The target is the flagellar protein FliJ, a bacterial component of the flagellar export apparatus. The site is helical and joins two stretches far apart in sequence, presenting leucines and a tyrosine among charged and polar side chains.

Target sequence: MAVPFHLQTLLDYRQLKERQAKQSLASALQRQEAVLVEINRMRAELDCLCRDFVRRQAEGLPAAEIDLYQRNIQLRQHQLHQLEDELQQKKAEVAEARNLLLKISTEKKSVERLRDRHEREQLQRQKRLEGAVLDEIALRNLGEMS

The starting binder is an antibody Fv with a heavy chain (HC) and a light chain (LC): VH: EVKLLESGPGLVQPSQTLSLTCTVSGFSLTSYPVSWVRQPPGKGLEWIAAIWPNGTTFYNSALKSRLSINRDTSKSQVFLKMNSLQTEDTAIYFCTRNDYAGAFAYWGPGTMVTVSS VL: DIQMTQSPPSLSASLGDKVTITCQASQDVKSNVAWYQQKPGKAPRQLIRYSSYLNLGTPSRFSGSGSGRDFSFSISNVASEDIASYYCLQDDLTFTFGAGTKLEIK

Predicted starting complex, target first:
Amino acid sequence: MAVPFHLQTLLDYRQLKERQAKQSLASALQRQEAVLVEINRMRAELDCLCRDFVRRQAEGLPAAEIDLYQRNIQLRQHQLHQLEDELQQKKAEVAEARNLLLKISTEKKSVERLRDRHEREQLQRQKRLEGAVLDEIALRNLGEMS
Amino acid sequence: EVKLLESGPGLVQPSQTLSLTCTVSGFSLTSYPVSWVRQPPGKGLEWIAAIWPNGTTFYNSALKSRLSINRDTSKSQVFLKMNSLQTEDTAIYFCTRNDYAGAFAYWGPGTMVTVSS
Amino acid sequence: DIQMTQSPPSLSASLGDKVTITCQASQDVKSNVAWYQQKPGKAPRQLIRYSSYLNLGTPSRFSGSGSGRDFSFSISNVASEDIASYYCLQDDLTFTFGAGTKLEIK
């Protein structure tokens, strides 16, 4: 008769917690990626604006138009710095989610090792019972011949 | 934005069955577990039951024989049923979403249930 | 089942004090403890998870520590908005709250 693994409820609970932590990390990574995409878009737009400004200055721009270009570039640079700050916040969220997943996975692994030992012990018990039956049969046969 | 809202009968008689509904929005029940927690007037918090995204359920061992937690994922609703009510079951009942590492991060405002003849 | 023994059941403090609340688990729960604040008539708010990780928006004057069976939660520089009840929660195997600590300000 196999002996149930007495920590199975704990293992099941830990597996569910690990699954949730993996989903949370994935969500944090998606939010980080969204900010990176926005940064890349803003950098491309700023680069285009700066190149257009240089070209139009060479063609001769009125002072008022130069001022508007400079204000727009400064606004875009400020917005880019805000996005870069947001990225650092998202990186911290990813790092926290990753660290918590590692801790949860480590705690689950310790219970899995106990389950694996339990399963090996049940297999060894079954092999001993099978061997005892075979030994009993052999002793009966030997006694009949003598 | 994540929201949870409890609804229930308010007043019930002893020996009857309590049925509570938690309606959620801003997340899917297939992505986050939901729990019920109760608080008798002037007393502490007691976890009652949980349902995980894959449908697995967990119950407070002292209450398990009287409890059933179910859900309808298409309606974003979680249901709690408690049989054989007694006056000691009078409490505010909260539903809460389990977030990172199995801890309760988001809570509904709670619904008061009074068990009285 | 895992029991959480929380003490003290009540505290009275002056503004600016440091207060400490403790929880003891009946068995090893690793670092699987969270701390909650509940103001009268409101739902609980999670302040700390996994023993010592402050939730986003939790003021830095709150702290948590401990592992295994013994856990503590501290408020430094207590303010009037800290009037509330505080609860520990273990989530190593299902969920168990401590009995709570009511904080009052003199």

Residues are numbered sequentially along each chain, not by an antibody convention, and those without an HC or LC label belong to the target. All structures are predicted, and every binding outcome is computed from them rather than measured. The template is the best design so far, initially the starting Fv.

## Trial 1: LC K30L

With LC K30L, in CDR-L1, engagement with the target likely fades sharply. The lysine packs against E107 but also lies near the like charge of R14. Leucine would remove that repulsion, yet the variant has no reliable pose. A positive charge near E107 may be worth more than the repulsion costs. The template is unchanged.

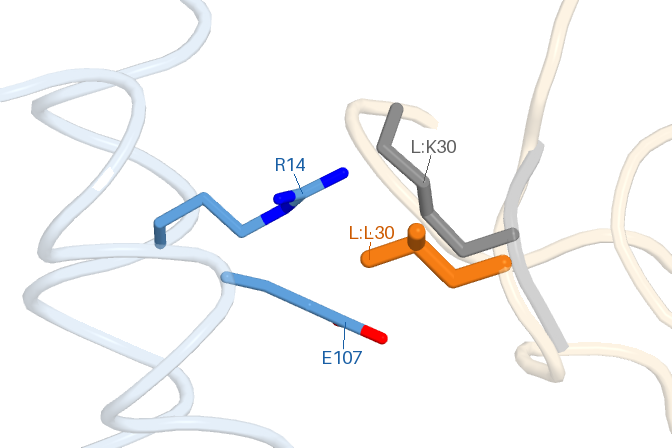
LC K30L is overlaid on the template's pose near R14 and E107, with the old side chain gray, the new one orange and target residues blue. Throughout, dashed lines are the polar contacts of just the one model drawn; some don't hold up in repeat predictions, and the text doesn't count them.

## Trial 2: LC T94Q

Under LC T94Q, in CDR-L3, interaction with the target is predicted to be strongly disfavoured. The threonine makes a backbone hydrogen bond to Y13, whereas the variant cannot be placed with confidence. Glutamine retains the same backbone groups, so the short, branched threonine may matter by shaping the loop. Threonine stays.

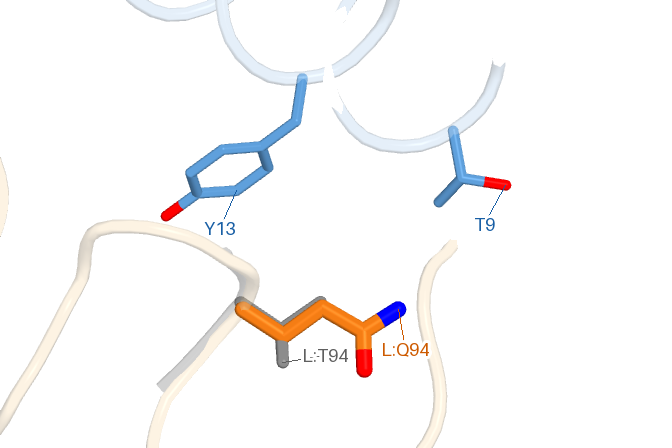
LC T94Q is shown with T9 and Y13.

## Trial 3: LC F95Q

For predicted binding, LC F95Q is very harmful. This CDR-L3 phenylalanine packs against Y13, which HC W52, HC F58 and LC L93 also contact. With glutamine, no dependable complex emerges. A flexible polar amide is probably a poor replacement for a nonpolar ring in this cluster, and the substitution is dropped.

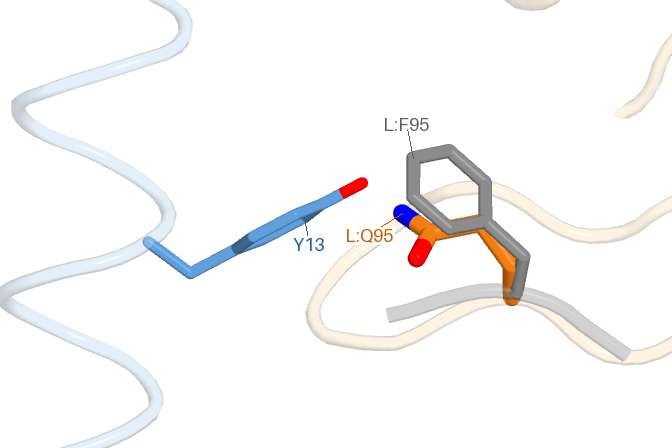
LC F95Q is overlaid on the template's pose beside Y13.

## Trial 4: LC D91G

The binder bearing LC D91G is expected to hold the target far less well than the template. The aspartate, in CDR-L3, forms a salt bridge with K17 and backbone hydrogen bonds to Y13 and K17. Glycine cannot pair with the lysine and may also loosen the loop, either of which could explain why the variant's placement is uncertain. Aspartate is retained.

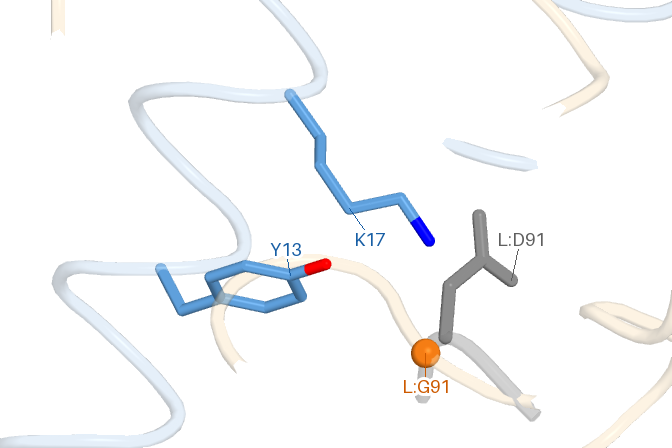
LC D91G is overlaid on the template's pose with Y13 and K17.

## Trial 5: HC N98R

Modelled engagement wanes steeply with HC N98R, in CDR-H3. The asparagine only grazes Q20, and the variant lacks a trustworthy pose. Losing so slight a contact hardly explains the result, though a long, charged arginine may be difficult to accommodate here. The template stands.

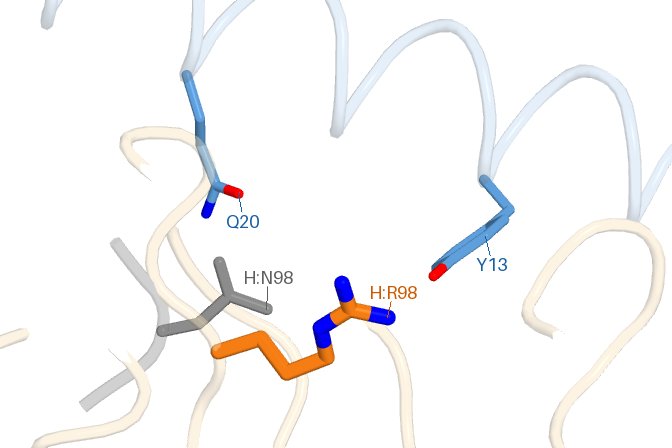
HC N98R is shown with Y13 and Q20.

## Trial 6: HC G102L

By the model's reckoning, HC G102L gives a much weaker binder than the template. This CDR-H3 glycine has no consistent contact with the target, and the leucine variant has no well-defined docking, so contacts offer no explanation. The loop may need glycine's small size or backbone freedom. Glycine is kept.

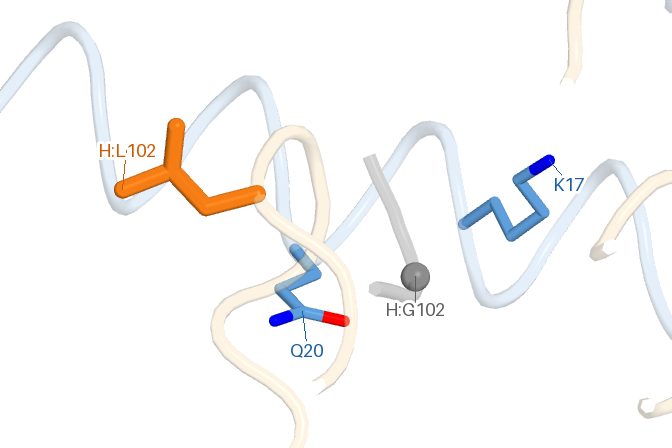
HC G102L is overlaid on the template's pose near K17 and Q20.

## Trial 7: LC D92Y

With LC D92Y, in CDR-L3, engagement likely intensifies. The aspartate forms a salt bridge with R14 but sits close to the negative charge of E107. Tyrosine gives up both interactions, packs against L10 and R14, and makes a backbone hydrogen bond to R14.

Nearby, LC K30 is no longer close to R14, while LC N32 and the LC D91 backbone lose their hydrogen bonds to K17. The added packing and reduced repulsion apparently outweigh the lost polar contacts. This variant becomes the template.

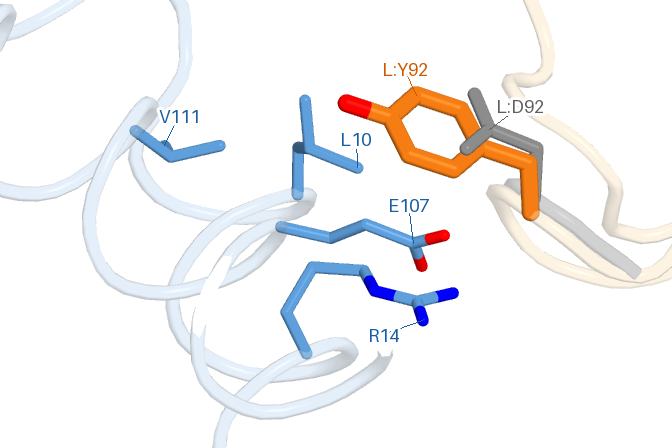
LC D92Y is shown with L10, R14, E107 and V111.

## Trial 8: LC T94G

Under LC T94G, interaction is predicted to be heavily disfavoured. In the present template the threonine touches Y13 only lightly, yet glycine leaves the complex without a credible pose. Since both a longer side chain and none at all fare poorly, threonine probably supports the conformation of CDR-L3. It remains in place.

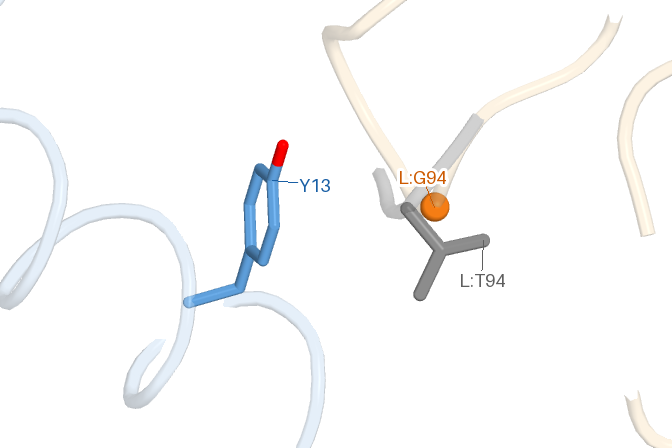
LC T94G is overlaid on the template's pose beside Y13.

## Trial 9: LC Y92F

For predicted binding, LC Y92F is essentially inconsequential. Phenylalanine reproduces the packing against L10 and R14 and the backbone hydrogen bond to R14. This suggests that the gain over aspartate does not depend on the tyrosine hydroxyl, and that either ring serves. With no clear advantage from the change, the template keeps tyrosine.

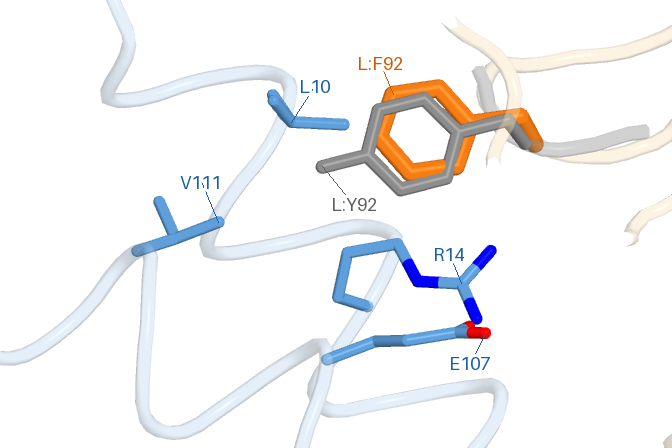
LC Y92F is shown with L10, R14, E107 and V111.

## Trial 10: LC F95Y

The binder bearing LC F95Y is expected to bind far worse than the template. Phenylalanine packs against Y13, and adding just a hydroxyl leaves no reliable binding arrangement. Together with the glutamine result, this points to a snug, nonpolar environment that tolerates polar groups poorly. Phenylalanine is retained.

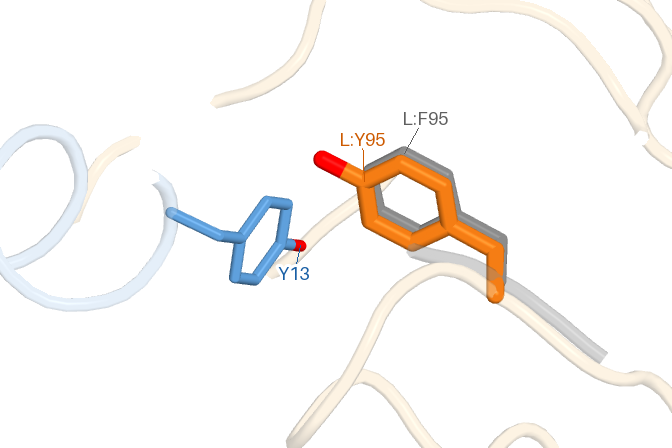
LC F95Y is overlaid on the template's pose beside Y13.

## Trial 11: HC W52L

Computed engagement wanes greatly with HC W52L, in CDR-H2. The tryptophan lies against Y13, L16 and K17, while the variant's position on the target is unresolved. Leucine is also hydrophobic, but presumably cannot span these helical residues as the broad indole does. The template is unaltered.

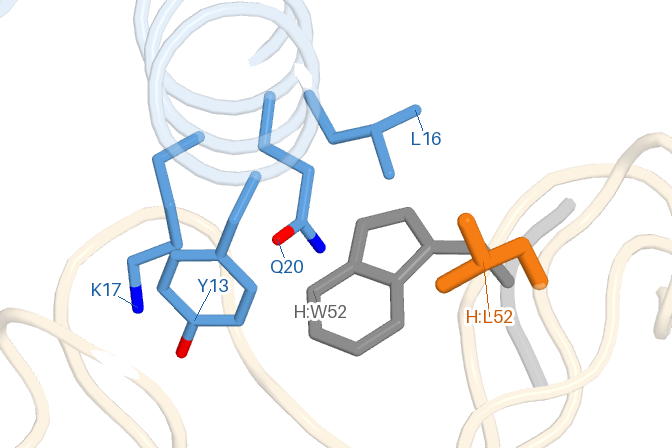
HC W52L is overlaid on the template's pose with Y13, L16, K17 and Q20.

## Trial 12: HC Y100S

By the model's reckoning, HC Y100S makes a far weaker binder. This CDR-H3 tyrosine packs against Q20, S24 and L100, linking both stretches of the site. Serine offers a hydroxyl without the ring's reach or surface, which may be why no convincing pose is found. Tyrosine stays.

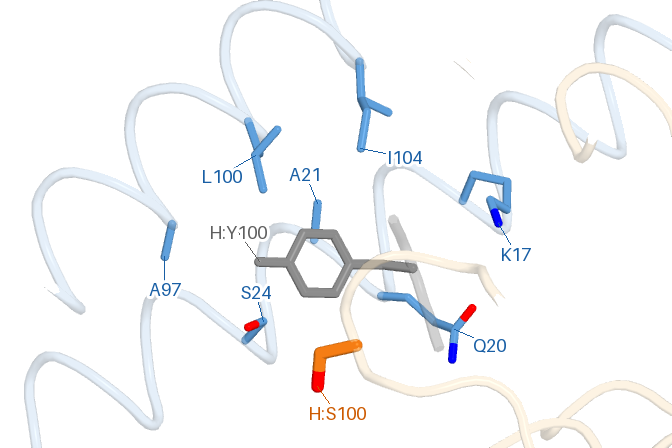
HC Y100S is overlaid on the template's pose among K17, Q20, A21, S24, A97, L100 and I104.

## Trial 13: LC N32S

With LC N32S, in CDR-L1, engagement likely fades. Asparagine hydrogen-bonds to E107, whereas serine only brushes R14 and E107. The shorter side chain seems unable to reach the carboxylate well enough to preserve the bond. The substitution is not carried forward.

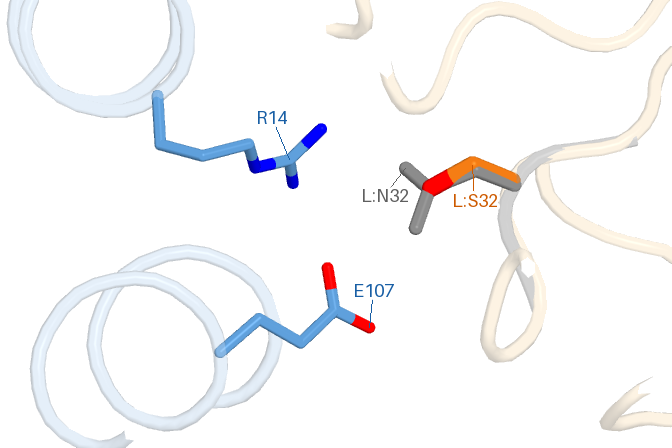
LC N32S is shown with R14 and E107.

## Trial 14: LC L93Y

Under LC L93Y, in CDR-L3, interaction is predicted to be favoured. Leucine and tyrosine both pack against T9, L10 and Y13, so the gain involves no new partner for this residue. The larger, flatter ring may cover the same patch more fully. This variant becomes the template.

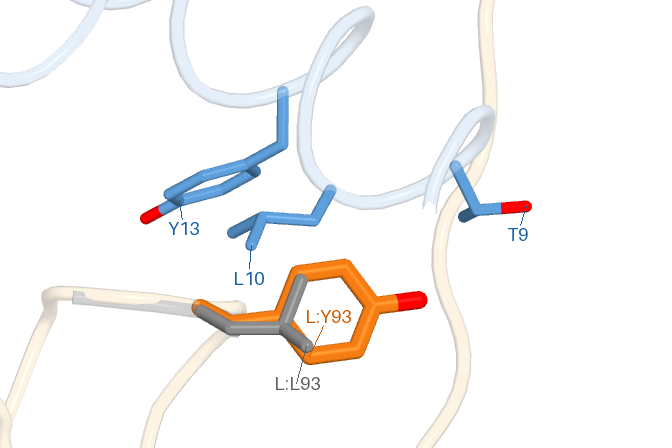
LC L93Y is shown with T9, L10 and Y13.

## The final design and the target's preferences

The best design carries LC D92Y/L93Y. It is predicted to bind far better than the starting Fv, and its modelled interface is of moderate confidence.

Final sequence: VH: EVKLLESGPGLVQPSQTLSLTCTVSGFSLTSYPVSWVRQPPGKGLEWIAAIWPNGTTFYNSALKSRLSINRDTSKSQVFLKMNSLQTEDTAIYFCTRNDYAGAFAYWGPGTMVTVSS VL: DIQMTQSPPSLSASLGDKVTITCQASQDVKSNVAWYQQKPGKAPRQLIRYSSYLNLGTPSRFSGSGSGRDFSFSISNVASEDIASYYCLQDYYTFTFGAGTKLEIK

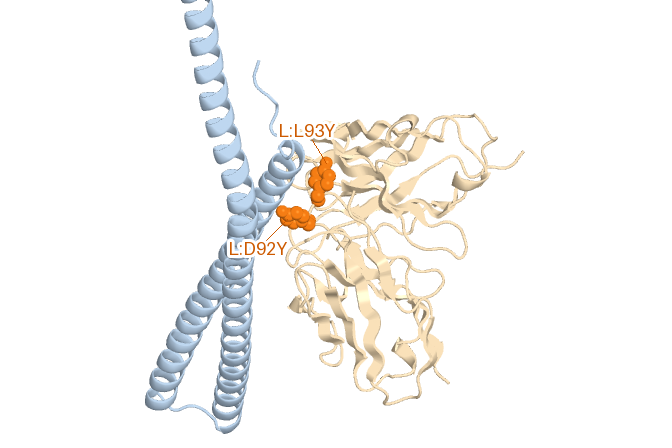
The whole final complex is shown with the target pale blue, the binder pale orange and side chains that differ from the start as orange spheres.

The predictions favour aromatic coverage of the helix running from T9 to S24. This means tyrosine or phenylalanine at LC 92 against L10 and R14, tyrosine at LC 93 over T9, L10 and Y13, tryptophan at HC 52 across Y13 and L16, and tyrosine at HC 100 reaching from Q20 and S24 to L100 and I104. HC F58, LC Y50 and LC Y53 add further packing but are untested.

Among polar residues, the predictions favour aspartate at LC 91 for K17, and asparagine at LC 32 and lysine at LC 30 for E107. The salt bridge from LC R49 to E96 is also untested.

They disfavour shrinking HC W52 or HC Y100, introducing a polar group at LC F95, and placing aspartate at LC 92, close to E107. Light contact does not imply freedom to substitute: LC T94, HC N98 and HC G102 are all preferred over every replacement tried.